# Mutating an antibody Fv against a fungal A/B barrel protein

The target is a stress-response A/B barrel domain-containing protein from the fungal order Helotiales. Its binding site centres on a helix and the loop that follows it. All structures and binding outcomes here come from computational prediction rather than measurement.

Target sequence: MAGIIRITMFKAPTQSSRDALLKNYEKLSKTAVKNSTPYILSLQAGESQPNDPRTQGYSVVAKTEFKDLEDMKYYEDSCEAHRWFKGEVKNLGVEGVCCVFFEASVVG

Starting Fv, heavy and light variable domains: VH: QVQLVESGGGVVRPGRSLRLSCAASGFTFSDYHMNWVRQAPGKGLEWVAYIKDDGSVKYYRDSVKGRFTISRDDSKNTLYLQMNSLRTEDTAVYYCARILIEYSGEFGIDYAMDVWGLGTTVTVSS VL: DIVMTQSPLSLSVTPGEPASISCRSSQSRYISEFFNDVDWYLQKPGHSPQLLIYLDSKRFSGVPDRFSGSGSGTEYTLKISRVEAEDVGVYYCMQSGLRSATFGQGTKLEIK

Predicted structure:
Amino acid sequence: MAGIIRITMFKAPTQSSRDALLKNYEKLSKTAVKNSTPYILSLQAGESQPNDPRTQGYSVVAKTEFKDLEDMKYYEDSCEAHRWFKGEVKNLGVEGVCCVFFEASVVG
Amino acid sequence: QVQLVESGGGVVRPGRSLRLSCAASGFTFSDYHMNWVRQAPGKGLEWVAYIKDDGSVKYYRDSVKGRFTISRDDSKNTLYLQMNSLRTEDTAVYYCARILIEYSGEFGIDYAMDVWGLGTTVTVSS
Amino acid sequence: DIVMTQSPLSLSVTPGEPASISCRSSQSRYISEFFNDVDWYLQKPGHSPQLLIYLDSKRFSGVPDRFSGSGSGTEYTLKISRVEAEDVGVYYCMQSGLRSATFGQGTKLEIK
């Protein structure tokens, strides 16, 4: 079974909110543990390209990968680093969040 | 001694305005996010509005959005709630509340309210 | 918005016996909103609310250890191992969302 891929997109309207999200993702990647062991297989985050109207206001995108659904649910429900991250988002004035997750059906 | 004291409540007719104040003392007011919470007579608690410590982010419950404005003046250690177009359903005791500062790399950030004022009563009736 | 549903709405307890109050958050179709941990408050008769439990299970300073909080997902519980007369009042759970906060309806605790 392939791992779980999670995509999170934020409508972050100001440069300061986008910078803070990326800084907070960097800290998340360095501090997230399960039983004192890193468990996120990969975490990549960045600003969407400017002046592309197809972004529909989603200005920051993150991709996180997990070994399985159990680890993704731990990330959602139990991970202290992620709990901290979610709390910080409230203070950034983010106007919307879209989150999906999936197993890859097509691998190129 | 950490203290919050609300004022500005009163009896007004529907459609009028009131401005509530919350005077803070005993702590560094500018370090704290703040809430307004209300309680209608004989009813439960209801969150009204939130303001970030630097004032840059504000949130409102849907039923007051566009009518109420939360603000703060850190030089006066005072939180405000401007209430316009008041309705009978806005009748309540209004509390200001300080949001707990709790964070570290291993702890979550929480938005619990650790200090509450005594409340000020707003009555909207014809 | 989040709906927080408390059960029971009223509770009558003999002093020294345990009490349990549950709180369920609604499953919102707005999955994009971030939901924080559940906090618990007590409002004693004639008083302002006071914080008991935050971060689901952490006791606030000065709160006796007979109070405990637990839960995850959508289900949260406040337990009092041995109810005392001073515990009378209305208990509220609360959960913050990304741009909002919601209290449960409250649970009135009385002594038999």

Numbering runs sequentially along each chain, without an antibody numbering scheme. Binder residues are marked heavy or light.

At the start, heavy His33, Tyr50, Lys52 and Tyr111 hydrogen-bond to target Asn91. Heavy Tyr59 and the backbones of light Gly97 and Ser100 hydrogen-bond to target Lys90, while light Asp37 forms a salt bridge with target Arg83. Each trial is compared with the parent, the best design so far.

## Trial 1

Problem: Is the light L55E variant worth pursuing for binding?

Solution: No, it is predicted to bind worse. In CDR-L2, light Leu55 only grazes target Arg83, whereas glutamate forms a salt bridge with it. Elsewhere, heavy Lys52 loses its hydrogen bond to the backbone of target Asn91. The new charge pair may add little because light Asp37 already serves that arginine. The parent stays.

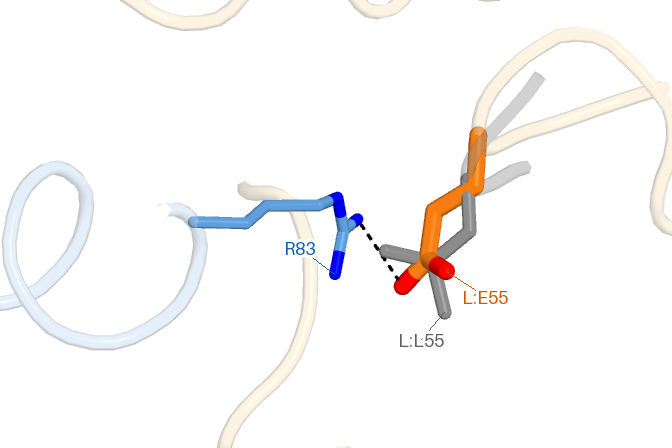
Light L55E beside target Arg83, with the old side chain gray, the new one orange and target residues blue. Each close-up shows one of several predicted models, with close polar atoms joined by dashes; some don't hold up in repeat predictions, and the text doesn't count them.

## Trial 2

Problem: What does heavy Y59W/I109L do to affinity for the target?

Solution: It lowers predicted affinity sharply. In the parent, heavy Tyr59 of CDR-H2 lies against target Lys90 and hydrogen-bonds to its backbone, while heavy Ile109 of CDR-H3 rests on target Gly87. The variant cannot be placed reliably on the target. Tryptophan is bulkier and lacks tyrosine's hydroxyl, but either mutation could be responsible. Neither is kept.

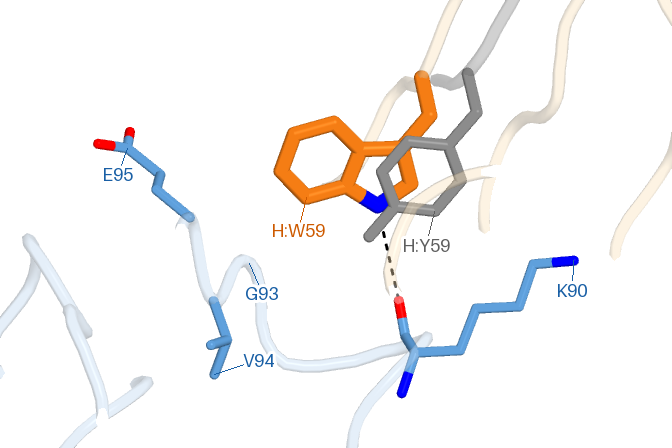
Heavy Y59W with target Lys90, Gly93, Val94 and Glu95.

## Trial 3

Problem: Suppose heavy K52Y/light R99Q is introduced. What happens to binding?

Solution: Predicted binding decreases greatly. Heavy Lys52 in CDR-H2 originally lies along target Asn91 and bonds to its backbone. Light Arg99 in CDR-L3 just brushes target Lys90, Val94 and Glu95. Both positive charges disappear together, and with no trustworthy bound structure their effects cannot be separated. The parent stays.

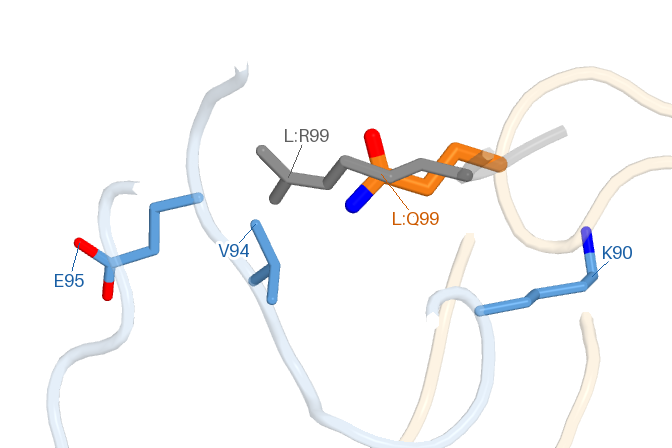
Light R99Q, overlaid on the parent's pose, with target Lys90, Val94 and Glu95.

## Trial 4

Problem: Up, down or flat: where does binding go after light R99D?

Solution: Far down, in the prediction, and no dependable binding arrangement emerges. This single mutation shows that light position 99 matters despite its faint contacts. A positive charge near target Glu95 may help, and aspartate would turn attraction into repulsion. That also fits trial 3, where glutamine removes the charge. Light Arg99 is retained.

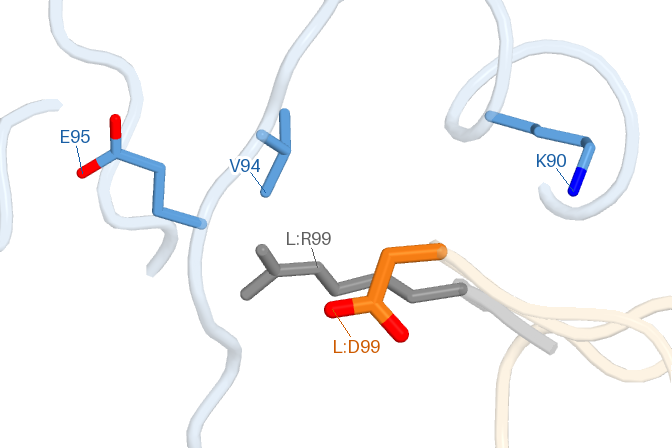
Light R99D with target Lys90, Val94 and Glu95.

## Trial 5

Problem: Should heavy E106G/light S100P go into an affinity-maturation round?

Solution: No; it is predicted to undermine binding severely. Heavy Glu106 in CDR-H3 has no consistent target contact, while light Ser100 in CDR-L3 bonds through its backbone to target Lys90. The variant's placement is uncertain. Proline could distort that backbone, or glycine could loosen CDR-H3. Both are dropped.

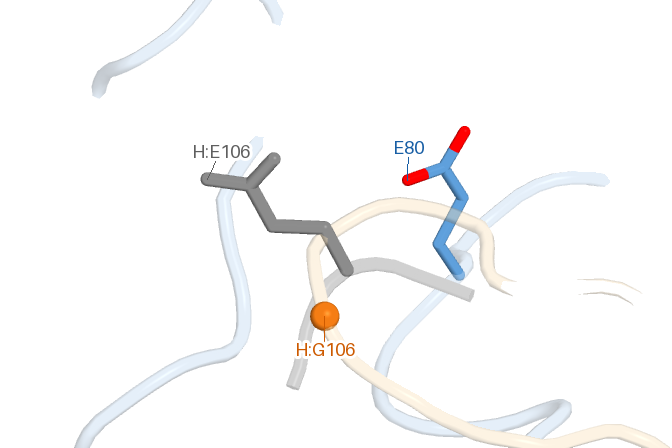
Heavy E106G with target Glu80.

## Trial 6

Problem: What is the binding verdict on heavy G108K/light F35N?

Solution: Favorable: stronger predicted binding. Heavy Gly108 in CDR-H3 has no lasting contact, and lysine only skims target Trp84 and Glu88. Light position 35 in CDR-L1 grazes target Lys86 before and after.

The larger change is a shift in pose. Heavy Ser104 now hydrogen-bonds to target Glu80, heavy Asp110 does so to target Asn91, and heavy Phe107 meets target Lys27. Heavy Tyr111 gives up its bonds to target Gly87 and Asn91 and its packing against target Lys90. The gain may come from this reseating, and neither mutation can be credited alone. Both enter the new parent.

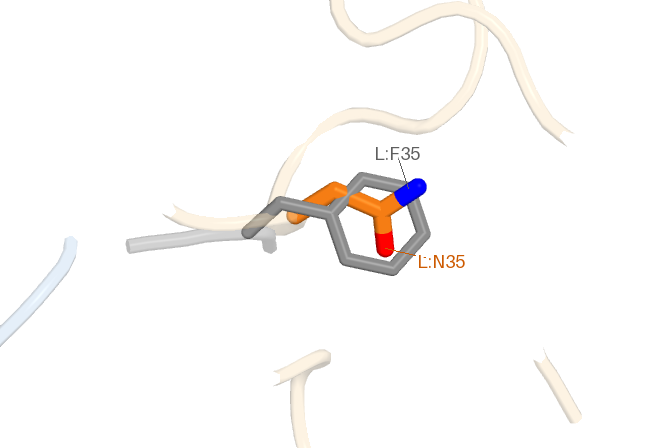
Light F35N, with no target residue near enough to be drawn.

## Trial 7

Problem: Is the light R29K variant worth pursuing?

Solution: Not for binding, which is predicted to be about the same. Light Arg29 in CDR-L1 sits at the fringe of target Glu76 and Asp77. Lysine forms a salt bridge with target Asp77, and light Tyr30 gains contact with target Glu76. Keeping the positive charge may explain why so little changes overall. The parent stays.

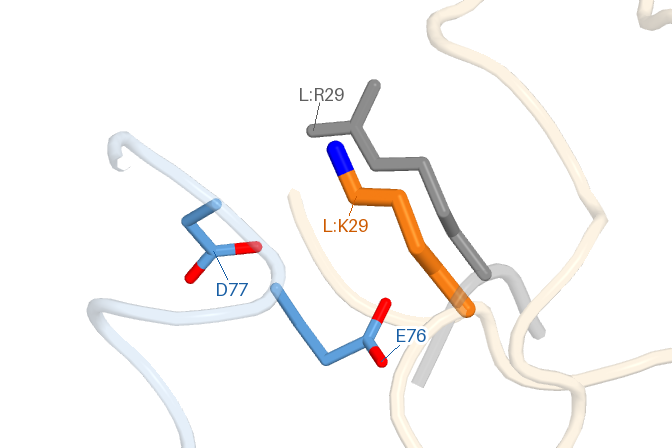
Light R29K with target Glu76 and Asp77.

## Trial 8

Problem: What does light Y30N/L98W do to affinity?

Solution: It lowers computed affinity greatly. Light Tyr30 in CDR-L1 both rests on and hydrogen-bonds to target Asp77, and light Leu98 in CDR-L3 nestles against target Val89 and Val94. The variant yields no convincing complex. Asparagine may be too short for the first role, or tryptophan too large for the second. Neither is kept.

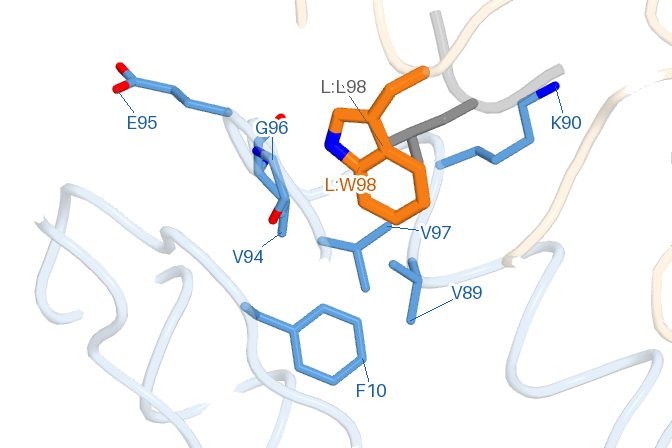
Light L98W among target residues including Phe10, Val89, Val94 and Val97.

## Trial 9

Problem: If heavy S104G/light L98P is introduced, what happens to binding?

Solution: Modelled binding decreases steeply. Glycine at heavy position 104 in CDR-H3 loses the hydrogen bond to target Glu80. Proline at light position 98 exchanges leucine's packing against target Val89 and Val94 for glancing contact with target Val89, Lys90 and Val97. Either the polar or the hydrophobic loss could account for the drop. The parent stays.

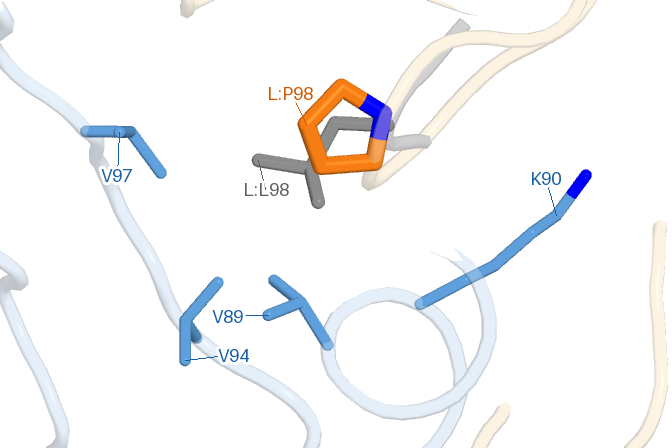
Light L98P with target Val89, Lys90, Val94 and Val97.

## Trial 10

Problem: Up, down or flat: where does binding go after heavy I109E?

Solution: Up, by prediction. In this parent, heavy Ile109 makes only marginal contact with target Glu80. Glutamate forms a salt bridge with target Arg83 and lies against target Trp84, so it appears to give an underused CDR-H3 position a hold on the helix.

Elsewhere, light Asn36 and the backbone of light Phe34 gain hydrogen bonds to target Lys90. Heavy Tyr50 and Tyr59 stop packing against that lysine, and heavy Tyr59 settles on target Gly93. This variant becomes the parent.

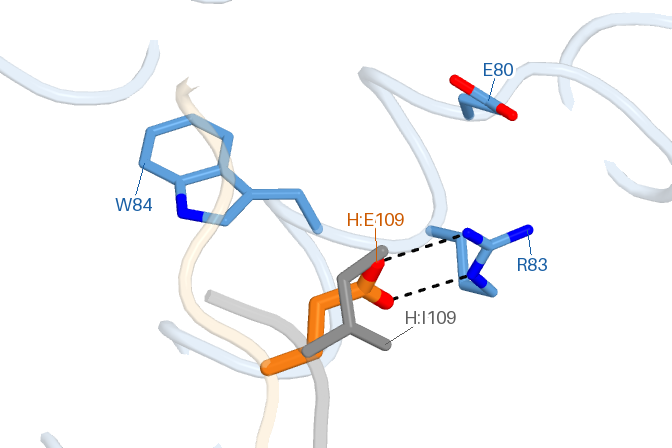
Heavy I109E with target Glu80, Arg83 and Trp84.

## Trial 11

Problem: Should heavy Y59F go into an affinity-maturation round?

Solution: No; it is expected to undermine binding. Heavy Tyr59 now hydrogen-bonds to the backbone of target Lys90 and Gly93. Phenylalanine leans on target Lys90 but makes neither bond, and light Phe34 and Asn36 lose their bonds to that lysine too. Since only the hydroxyl is removed, it probably helps seat this part of the interface. Tyrosine stays.

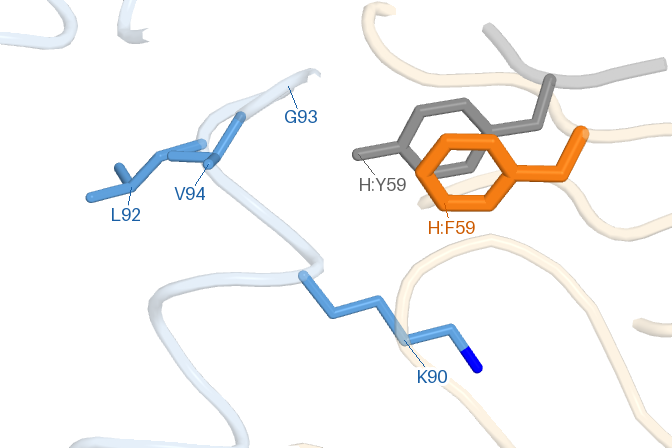
Heavy Y59F with target Lys90, Leu92, Gly93 and Val94.

## Trial 12

Problem: What is the binding verdict on light F34Y?

Solution: Unfavorable: weaker predicted binding. Either ring at this CDR-L1 position lies against target Lys86, Val89 and Val97, and the backbone bond to target Lys90 persists. Light Glu33 even gains contact with target Lys86. The contacts do not explain the loss, although a hydroxyl may be costly in largely nonpolar surroundings. Phenylalanine stays.

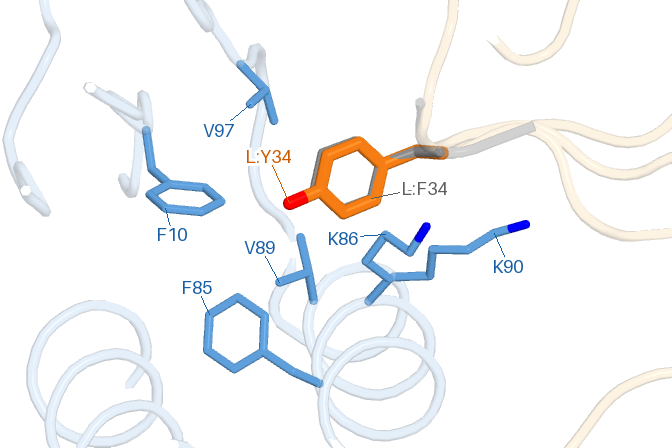
Light F34Y among target residues including Lys86, Val89, Lys90 and Val97.

## Trial 13

Problem: Is the light E33L/G97E variant worth pursuing for binding?

Solution: No, it is predicted to bind far worse. Light Glu33 in CDR-L1 forms a salt bridge with target Arg6, though it also lies near the like-charged target Glu76. Leucine instead contacts target Val97 and Cys99. Light position 97 in CDR-L3 only brushes target Lys90 either way.

Heavy Tyr59 loses its hold on target Gly93, although light Asp37 regains its salt bridge with target Arg83. Losing the bridge to target Arg6 or replacing a flexible glycine could each be costly. The parent stays.

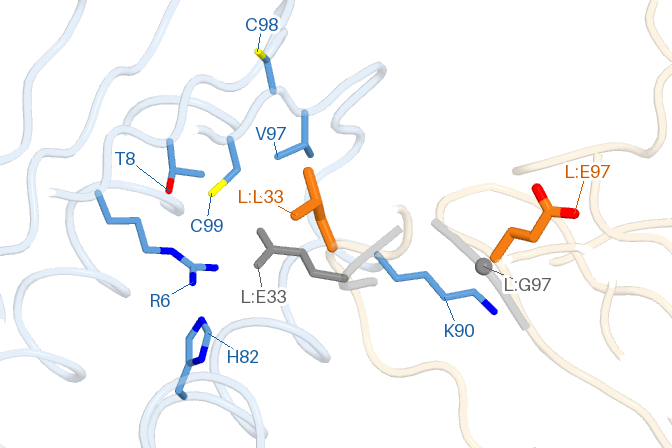
Light E33L/G97E with target residues including Arg6, Lys90, Val97 and Cys99.

## Trial 14

Problem: What does heavy Y59D do to affinity?

Solution: It lowers predicted affinity. Aspartate scarcely reaches target Lys90 and loses tyrosine's bonds to the target backbone. Nearby, heavy His33, Lys52 and Val57 lose contacts around target Asn91 and Leu92, while light Glu33 and Asn35 gain others. Together with trial 11, this suggests that the position needs both the ring's reach and its hydroxyl. Tyrosine stays.

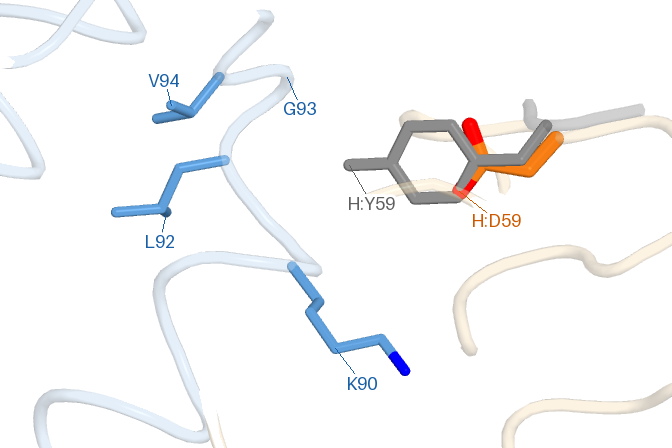
Heavy Y59D with target Lys90, Leu92, Gly93 and Val94.

## Trial 15

Problem: Suppose heavy Y50R/E109H is introduced. What happens to binding?

Solution: Predicted binding increases. Arginine at heavy position 50 in CDR-H2 hydrogen-bonds to target Asn91, as tyrosine does. Histidine at heavy position 109 gives up the salt bridge but bonds to target Glu80 and lies against target Arg83 and Trp84. Polar contact combined with packing may therefore matter more here than negative charge.

Light Glu33 also gains packing against target Thr8, Val97 and Cys99, while heavy Lys52 loses its bond to the backbone of target Asn91. Neither mutation is tested alone, and both are carried forward.

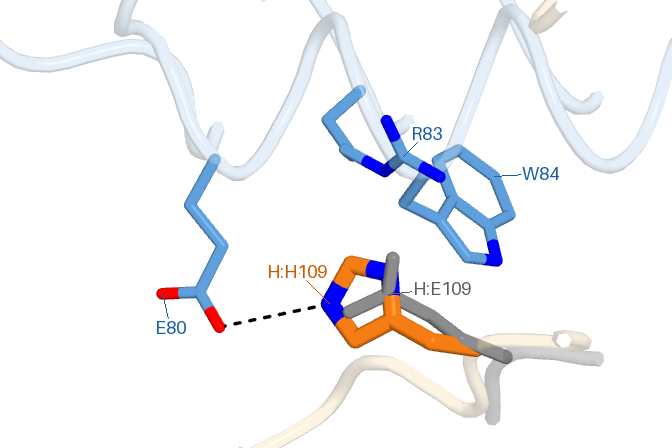
Heavy E109H with target Glu80, Arg83 and Trp84.

## What this target wants from a binder

The best design is the trial 15 variant, predicted to bind far better than the start. It carries heavy Y50R/G108K/I109H and light F35N.

Final sequence: VH: QVQLVESGGGVVRPGRSLRLSCAASGFTFSDYHMNWVRQAPGKGLEWVARIKDDGSVKYYRDSVKGRFTISRDDSKNTLYLQMNSLRTEDTAVYYCARILIEYSGEFKHDYAMDVWGLGTTVTVSS VL: DIVMTQSPLSLSVTPGEPASISCRSSQSRYISEFNNDVDWYLQKPGHSPQLLIYLDSKRFSGVPDRFSGSGSGTEYTLKISRVEAEDVGVYYCMQSGLRSATFGQGTKLEIK

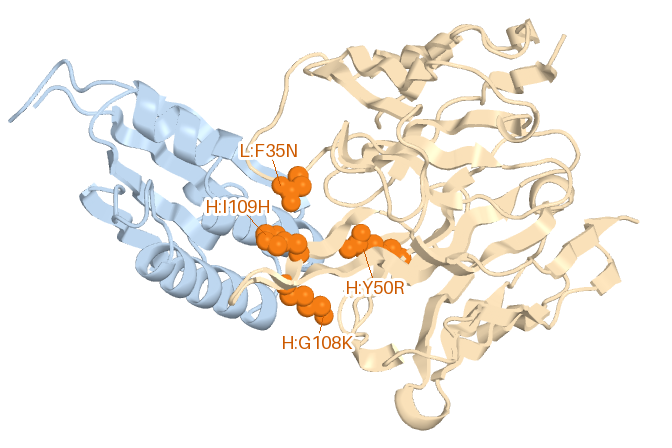
The whole final complex, with the target pale blue, the binder pale orange and side chains that differ from the start as orange spheres.

Along the helix, the predictions favor a polar side chain that can also pack at heavy position 109, either glutamate or, alongside heavy Arg50, histidine. In the final model, heavy Ser104 bonds to target Glu80, and the ring of heavy Phe107 covers a patch including target Lys27 and Trp84. Light Asn35 and Asp37 hold target Arg83, while heavy His33, Arg50 and Asp110 hydrogen-bond to target Asn91.

Toward the loop and strands, they favor tyrosine at heavy position 59 for bonds to the target backbone, phenylalanine at light position 34 beside target Val89, and arginine at light position 99 near target Glu95. Paired mutations give less direct support for hydrophobic light Leu98 against target Val94 and acidic light Glu33 opposite target Arg6.

The predictions argue against removing the hydroxyl of heavy Tyr59, adding one to light Phe34, or placing an acid at light position 55 or 99. Proline, tryptophan and glutamate at the CDR-L3 positions tried are also suspect, though each comes with a second mutation. A new salt bridge alone does not ensure better predicted binding.